A nanobody against a Sarcina DUF4176 protein

An asparagine ringed by hydrogen bonds from the binder was the most distinctive residue of this site, on a DUF4176 domain-containing protein from an unclassified Sarcina. All structures and binding effects here were computed, not measured.

Target: MISRGRFSFRETEEGDENSMTQWSGILPPGSVVMLKGATRRLQIMGLVQANAETKKLYDYCAVPFPEGYAGPNRVIMFQHEDIDRIYAVGHLDEGTYSFLDHAEQRLRDLREGKMTFEEAMRTPWKKGAPNEI

Starting nanobody: QVQLQESGGGLVQPGGSLRLSCAASGSTDSIFAMGWYRQAPGKQREQVATISLEVLTDYADSVKGRFTISRDNAKNTVYLQMNSLKPEDTAVYYCNAERPSGLFLSRNSWGQGTQVTVSS

Co-folded model of the target and the binder:
Amino acid sequence: MISRGRFSFRETEEGDENSMTQWSGILPPGSVVMLKGATRRLQIMGLVQANAETKKLYDYCAVPFPEGYAGPNRVIMFQHEDIDRIYAVGHLDEGTYSFLDHAEQRLRDLREGKMTFEEAMRTPWKKGAPNEI
Amino acid sequence: QVQLQESGGGLVQPGGSLRLSCAASGSTDSIFAMGWYRQAPGKQREQVATISLEVLTDYADSVKGRFTISRDNAKNTVYLQMNSLKPEDTAVYYCNAERPSGLFLSRNSWGQGTQVTVSS
Repeated sequence: MISRGRFSFRETEEGDENSMTQWSGILPPGSVVMLKGATRRLQIMGLVQANAETKKLYDYCAVPFPEGYAGPNRVIMFQHEDIDRIYAVGHLDEGTYSFLDHAEQRLRDLREGKMTFEEAMRTPWKKGAPNEI
Repeated sequence: QVQLQESGGGLVQPGGSLRLSCAASGSTDSIFAMGWYRQAPGKQREQVATISLEVLTDYADSVKGRFTISRDNAKNTVYLQMNSLKPEDTAVYYCNAERPSGLFLSRNSWGQGTQVTVSS
């Protein structure tokens, strides 16, 4: 059971399948979702996206599930509050949780004006670590 | 390339209605969102309404309850129904299409704009 504010495992006492999870906060890449009113599942491909002209921020970019990446013209961008249902959460390990912490902080910094998107594009995801050899 | 053609602007009295249309042509399959922005003289362009995947709408607070955006995917056309128009809605209205553009980014294509004037 993981309860660091990102993950709440729903109890399975009513015969729910073991794969069912309830998640709070930003989802990792690899998560499978459906947006409000949509009928097509999406697989989250990346976090922290922006419109280059207006600087509008998006929490996610995604591709159709199960096809995956089929070229740039099939990528869409959206917000966490647009999600209606989570079908799967991406792979979870220490790297995932560290990445999500950094991604959420970056979104806050960008929205509060403490960081420009140009700075974000130049800043590695791993906090304080140079690119490894 | 995406080309956008707006129509439906004009002069209308306060309380009136207009319906804007915007047809997209060219390389349209990468468009994940369409919408309307407006720019009044001496002001910055501001978002009015957007629609993603036919289903996800977002409206500026000043137009909620009065304006409705919709999209006809078969025609690659987005509509803005504008009801209860006010003089402060006077602006050039620009159609917008948003598509992925490289790592972490999206970009816009813009129409030429259509004038909406609300005058008593």

That asparagine, target Asn51, met binder Glu98, Ser106 and Asn108 in CDR3, while CDR1 lay against target Asn73, Ile76 and Met77, and CDR2 against target Leu35 to Gly37. Numbering is sequential along each chain, not an antibody scheme, and all mutations were in the binder.

The first candidate changed Asp29 to Tyr and Val55 to Lys. Asp29 had grazed target Asn73, and Val55 had rested on target Gly37. With these swapped in, predicted binding ended up far weaker. No reliable pose emerged; either larger side chain may have crowded the interface.

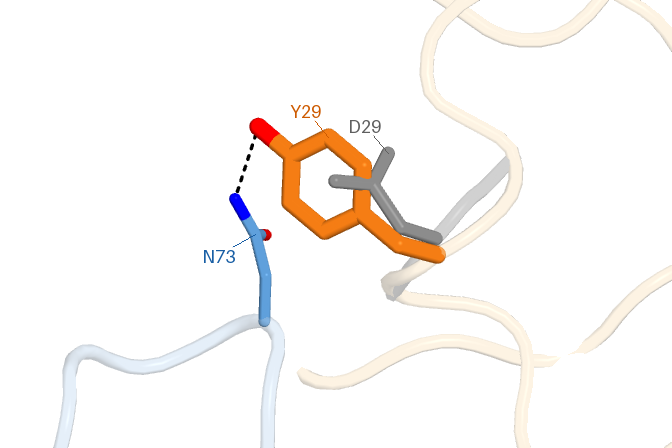
Asp29 to Tyr beside target Asn73, with the old side chain gray, the new one orange and target residues blue. Only one of the repeated predictions is pictured each time, with dashes for its possible hydrogen bonds; a bond that most other predictions lack is treated as absent in the text.

Val55 to Ser and Pro100 to Trp replaced residues lying against target Gly37 and Val75, respectively. The pair was computed to be highly unfavorable. The binder could not be placed with confidence, perhaps because tryptophan overfilled the proline's space or serine gave up nonpolar contact.

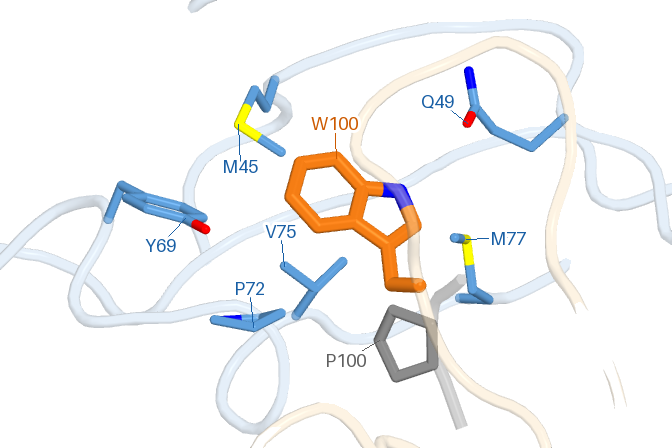
Pro100 to Trp among target Tyr69, Pro72, Val75 and Met77.

Asp29 to Ser came with Asn108 to Ser. Asp29 had skimmed target Asn73, and Asn108 had hydrogen-bonded to target Asn51 and Glu53. The predicted verdict was stabilizing, and this became the running best. Ser29 packed against and hydrogen-bonded to target Asn73, Ser108 kept the Asn51 bond, and binder Trp110 gained contact with target Thr54. Small hydroxyl side chains may have fitted these polar spots better, though neither was tested alone.

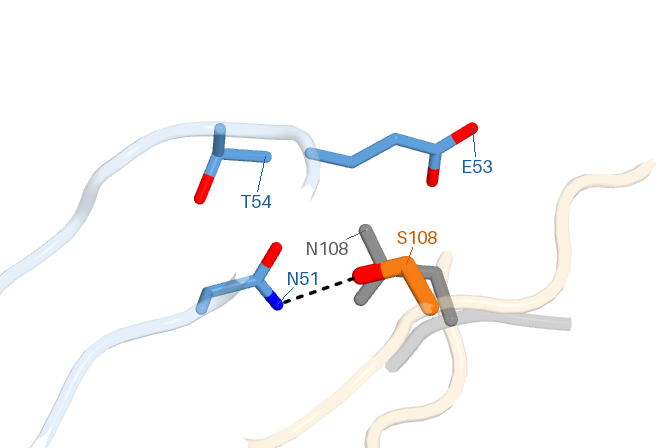
Asn108 to Ser beside target Asn51, Glu53 and Thr54.

The next candidate combined Val55 to Gly, Leu56 to Ile and Ser108 to Asn. On the target, Val55 had touched Gly37, Leu56 had covered Leu35, Lys36 and Asp82, and Ser108 had bonded to Asn51. Carrying these, the nanobody was expected to bind far more weakly than the running best. It had no dependable pose; a loosened CDR2 may have compounded the return to asparagine.

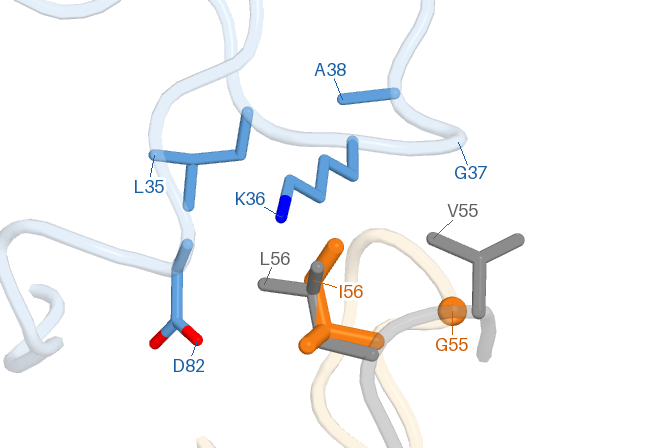
Leu56 to Ile and Val55 to Gly near target Leu35, Lys36, Gly37 and Asp82.

Val55 to Gly and Leu56 to Ile were also tried with Glu54 to Gln, whose original side chain had no lasting contact. These swaps left a weaker predicted binder. Gln54 reached target Leu35, Gly37 and Ala38, but Gly55 held nothing, Ile56 lost target Leu35, and binder Ser29 lost its hydrogen bond. The new packing apparently did not replace what valine and leucine had supplied.

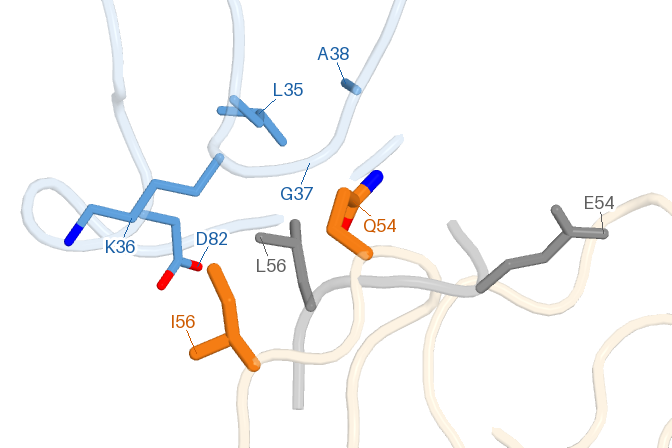
Leu56 to Ile and Glu54 to Gln near target Leu35, Gly37, Ala38 and Asp82.

Leu53 to Pro and Pro100 to Leu altered residues resting on target Ile76 and Val75, respectively. The modelled effect was unfavorable. Leu100 touched target Pro72 and Val75, and binder Glu54 formed a salt bridge with target Arg40. However, Pro53 only brushed target Asn73 and Ile76, and binder Phe32 lost target Tyr58 and Ile76. Proline may have reshaped CDR2 and disturbed neighboring CDR1.

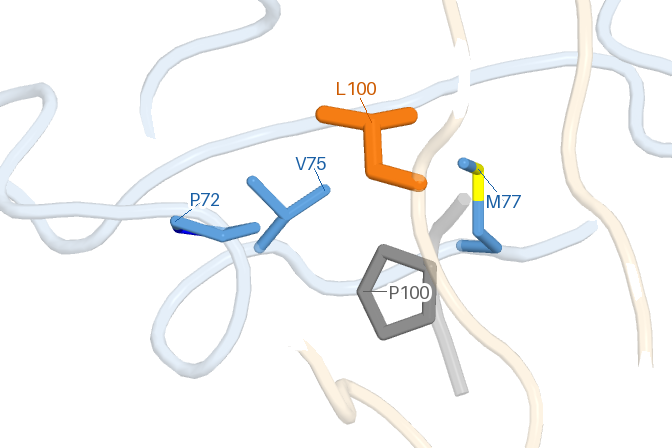
Pro100 to Leu beside target Pro72, Val75 and Met77.

Glu98 to Ser accompanied Leu105 to Asp. Glu98 had hydrogen-bonded to target Asn51 and Tyr58, while Leu105 had lain against target Ala52, Phe117 and Met121. The computed verdict was strongly destabilizing, with no trustworthy pose. Serine was probably too short to keep those bonds, and aspartate would have brought charge to a hydrophobic patch.

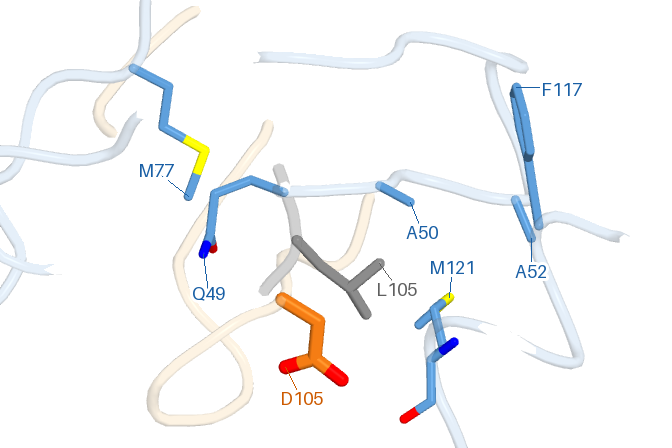
Leu105 to Asp near target Ala52, Phe117 and Met121.

Ser52 to Met changed a CDR2 residue that had no persistent target contact. With it, the nanobody was predicted to bind more strongly than the running best, which it replaced. Met52 settled against target Ile76 and Phe78, suggesting that its long, flexible side chain covered hydrophobic surface beyond serine's reach. Elsewhere, binder Leu103 gained target Tyr69, while binder Phe104 lost its backbone bond to target Ala50 and binder Leu105 left target Ala52.

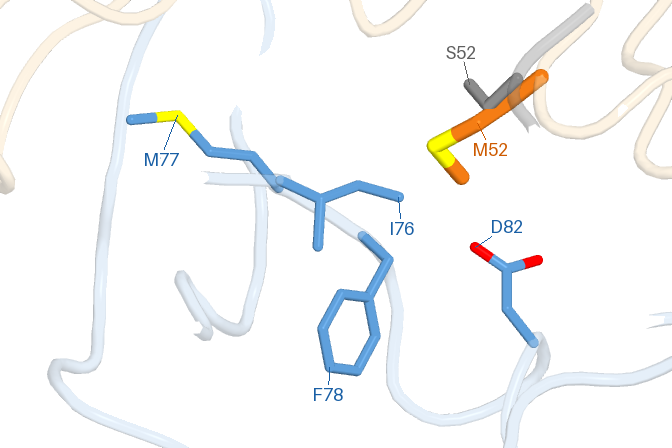
Ser52 to Met beside target Ile76, Met77 and Phe78.

Ser30 to Val, Phe32 to Trp and Phe104 to Leu came together. On the target, Ser30 had touched Asn73, Phe32 had nestled against Tyr58, Ile76 and Met77, and Phe104 had made a backbone hydrogen bond to Gln49. After these swaps, expected binding was far weaker. No convincing pose remained; an oversized tryptophan at position 32 was one possible cause.

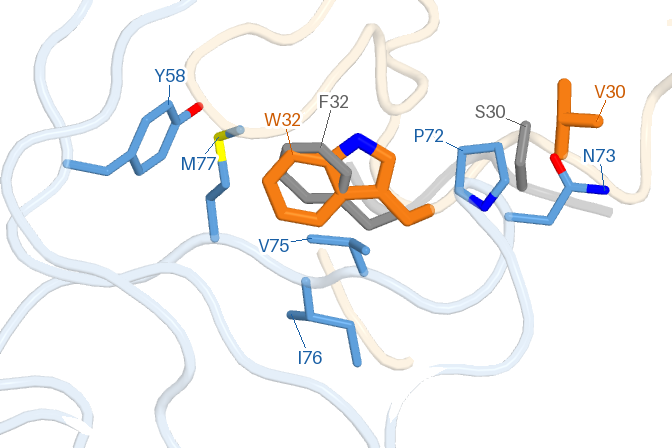
Phe32 to Trp and Ser30 to Val near target Tyr58, Asn73, Ile76 and Met77.

Another candidate carried Gly102 to Ile, Leu103 to Asp and Leu105 to Lys. Gly102 had grazed target Val75, Leu103 had contacted target Cys61, Tyr69 and Val75, and Leu105 target Phe117 and Met121. The prediction was unfavorable. Ile102 found no stable partner and Asp103 merely brushed target Met121, although Lys105 retained its packing and binder Asp58 gained a salt bridge to target Lys56. Losing leucine's hydrophobic contacts at position 103 was a likely cost.

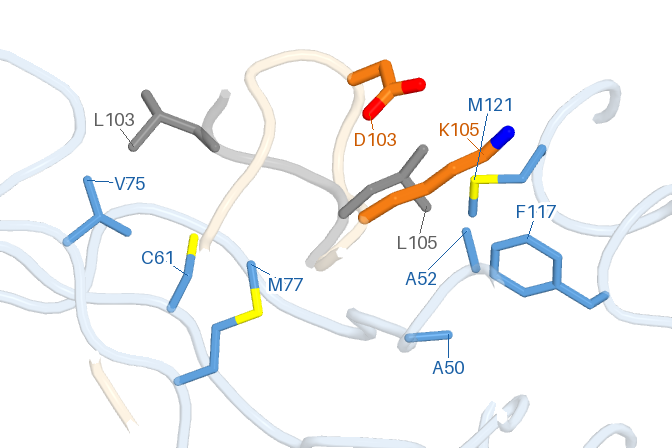
Leu105 to Lys and Leu103 to Asp near target Cys61, Val75, Phe117 and Met121.

Glu54 to Leu was tested alone, at a position without a steady target partner. It was modelled as destabilizing for binding. Leu54 found no partner either; binder Phe104 regained its backbone bond to target Ala50, and binder Leu103 lost target Tyr69. These contacts did not clearly explain the result.

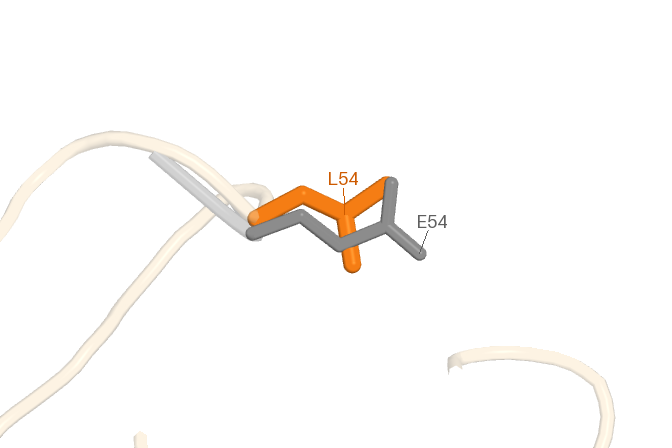
Glu54 to Leu, with no target residue close enough to be drawn.

Glu98 to Gln, Leu103 to Val and Leu105 to Asn followed. Glu98 had bonded to target Asn51 and Tyr58, and the leucines had covered the patches around target Tyr69 and Phe117. Carrying all three, the nanobody was predicted to bind far more weakly than the running best. Its placement was uncertain, plausibly because reduced hydrophobic coverage coincided with altered hydrogen bonding.

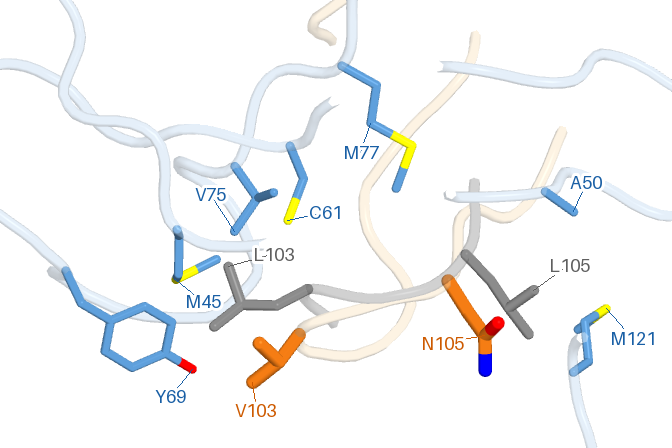
Leu103 to Val and Leu105 to Asn near target Cys61, Tyr69, Val75 and Met121.

Ser101 to Val, Gly102 to Thr and Phe104 to His changed the middle of CDR3. Ser101 had lacked steady contact, Gly102 had skimmed target Val75, and Phe104 had its backbone bond to target Gln49. These swaps gave a stronger predicted binder, the new running best. Val101 and Thr102 only brushed target Pro72 and Met77, respectively, while His104 paired backbones with target Ala50 and touched Met121. Binder Leu103 gained a backbone bond to target Gln49 and binder Asp58 a salt bridge to target Lys56, though binder Ser29 lost its hydrogen bond. The loop may have seated better, but no single mutation could be credited.

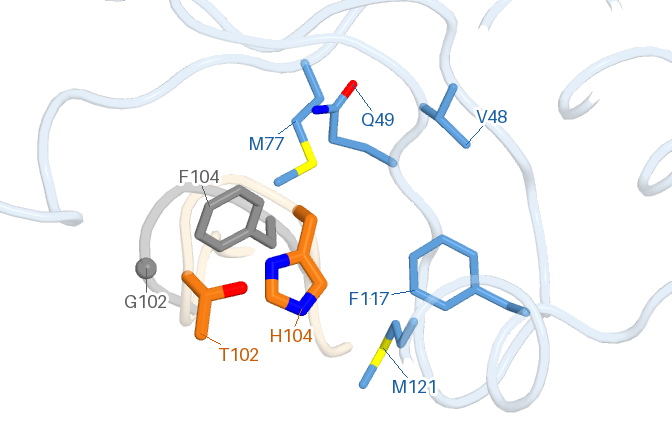
Phe104 to His and Gly102 to Thr near target Gln49, Met77, Phe117 and Met121.

Leu56 to Met, Leu103 to Met and Leu105 to Met replaced leucines lying around target Leu35, Tyr69 and Phe117, respectively. The set was computed to be unfavorable. Met105 kept its contacts, but Met56 lost target Asp82, Met103 lost target Val75, and binder Asp58 lost its salt bridge. Branched leucine may have fitted more snugly than flexible methionine.

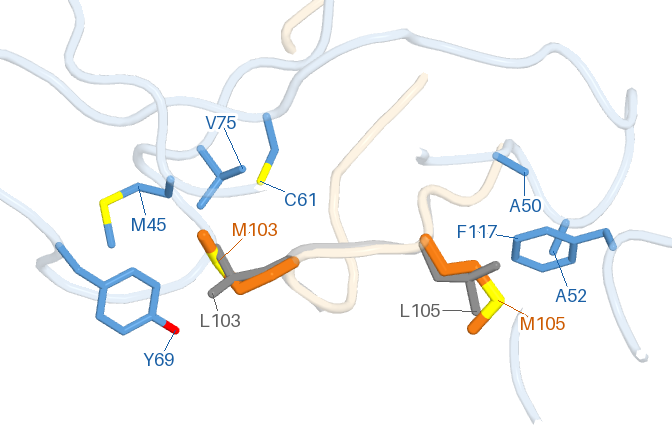
Leu103 to Met and Leu105 to Met near target Met45, Tyr69, Val75 and Phe117.

Ser30 to Gly was paired with Arg107 to Pro. Ser30 had touched target Asn73, and Arg107 had lain against target Ala52 and formed a salt bridge with target Glu53. The predicted verdict was severely destabilizing, and no credible pose emerged. Proline removed the positive charge and may have distorted the adjacent backbone pairing, while glycine may have loosened CDR1.

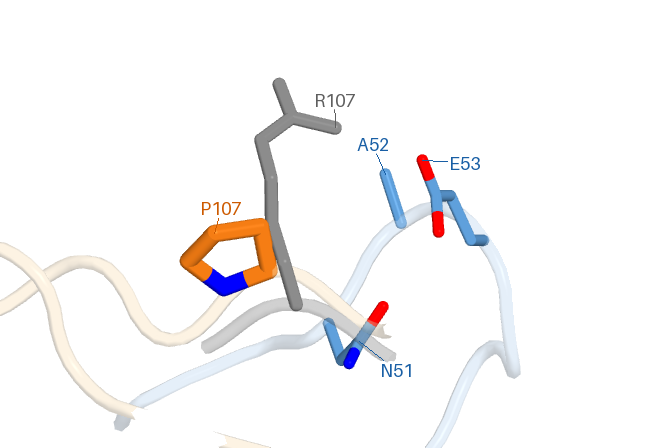
Arg107 to Pro beside target Asn51, Ala52 and Glu53.

The best design overall carried Asp29 to Ser, Ser52 to Met, Ser101 to Val, Gly102 to Thr, Phe104 to His and Asn108 to Ser. It was predicted to bind far better than the starting nanobody, with a confidently modelled interface.

Final nanobody: QVQLQESGGGLVQPGGSLRLSCAASGSTSSIFAMGWYRQAPGKQREQVATIMLEVLTDYADSVKGRFTISRDNAKNTVYLQMNSLKPEDTAVYYCNAERPVTLHLSRSSWGQGTQVTVSS

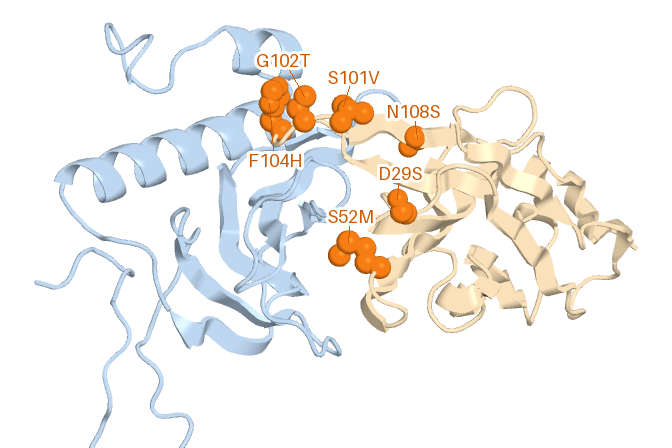
The final complex, with the target pale blue, the binder pale orange and side chains that differ from the start as orange spheres.

The predictions favored a CDR3 that paired its backbone with target Ala50 and Ala52 through His104 and Ser106. Around that pairing, binder Glu98, Ser106 and Ser108 hydrogen-bonded to target Asn51, and binder Arg107 met the charge of target Glu53. They also favored hydrophobic coverage: binder Leu103 on target Met45, Cys61, Tyr69 and Val75, binder Leu105 on target Phe117, and binder Phe32 on target Tyr58, Ile76 and Met77. In CDR2, Leu53, Val55 and Leu56 covered target Leu35 to Gly37, and Met52, beside target Phe78, was the only gain isolated to one mutation.

The predictions disfavored leucine at binder position 54. They also went against candidates with charged or polar replacements for the CDR3 leucines, large aromatics at 29 or 100, tryptophan at 32, proline at 53 or 107, or substitutions of Ser30, Val55, Leu56 or Glu98, although those cautions all rested on mutations made in combination.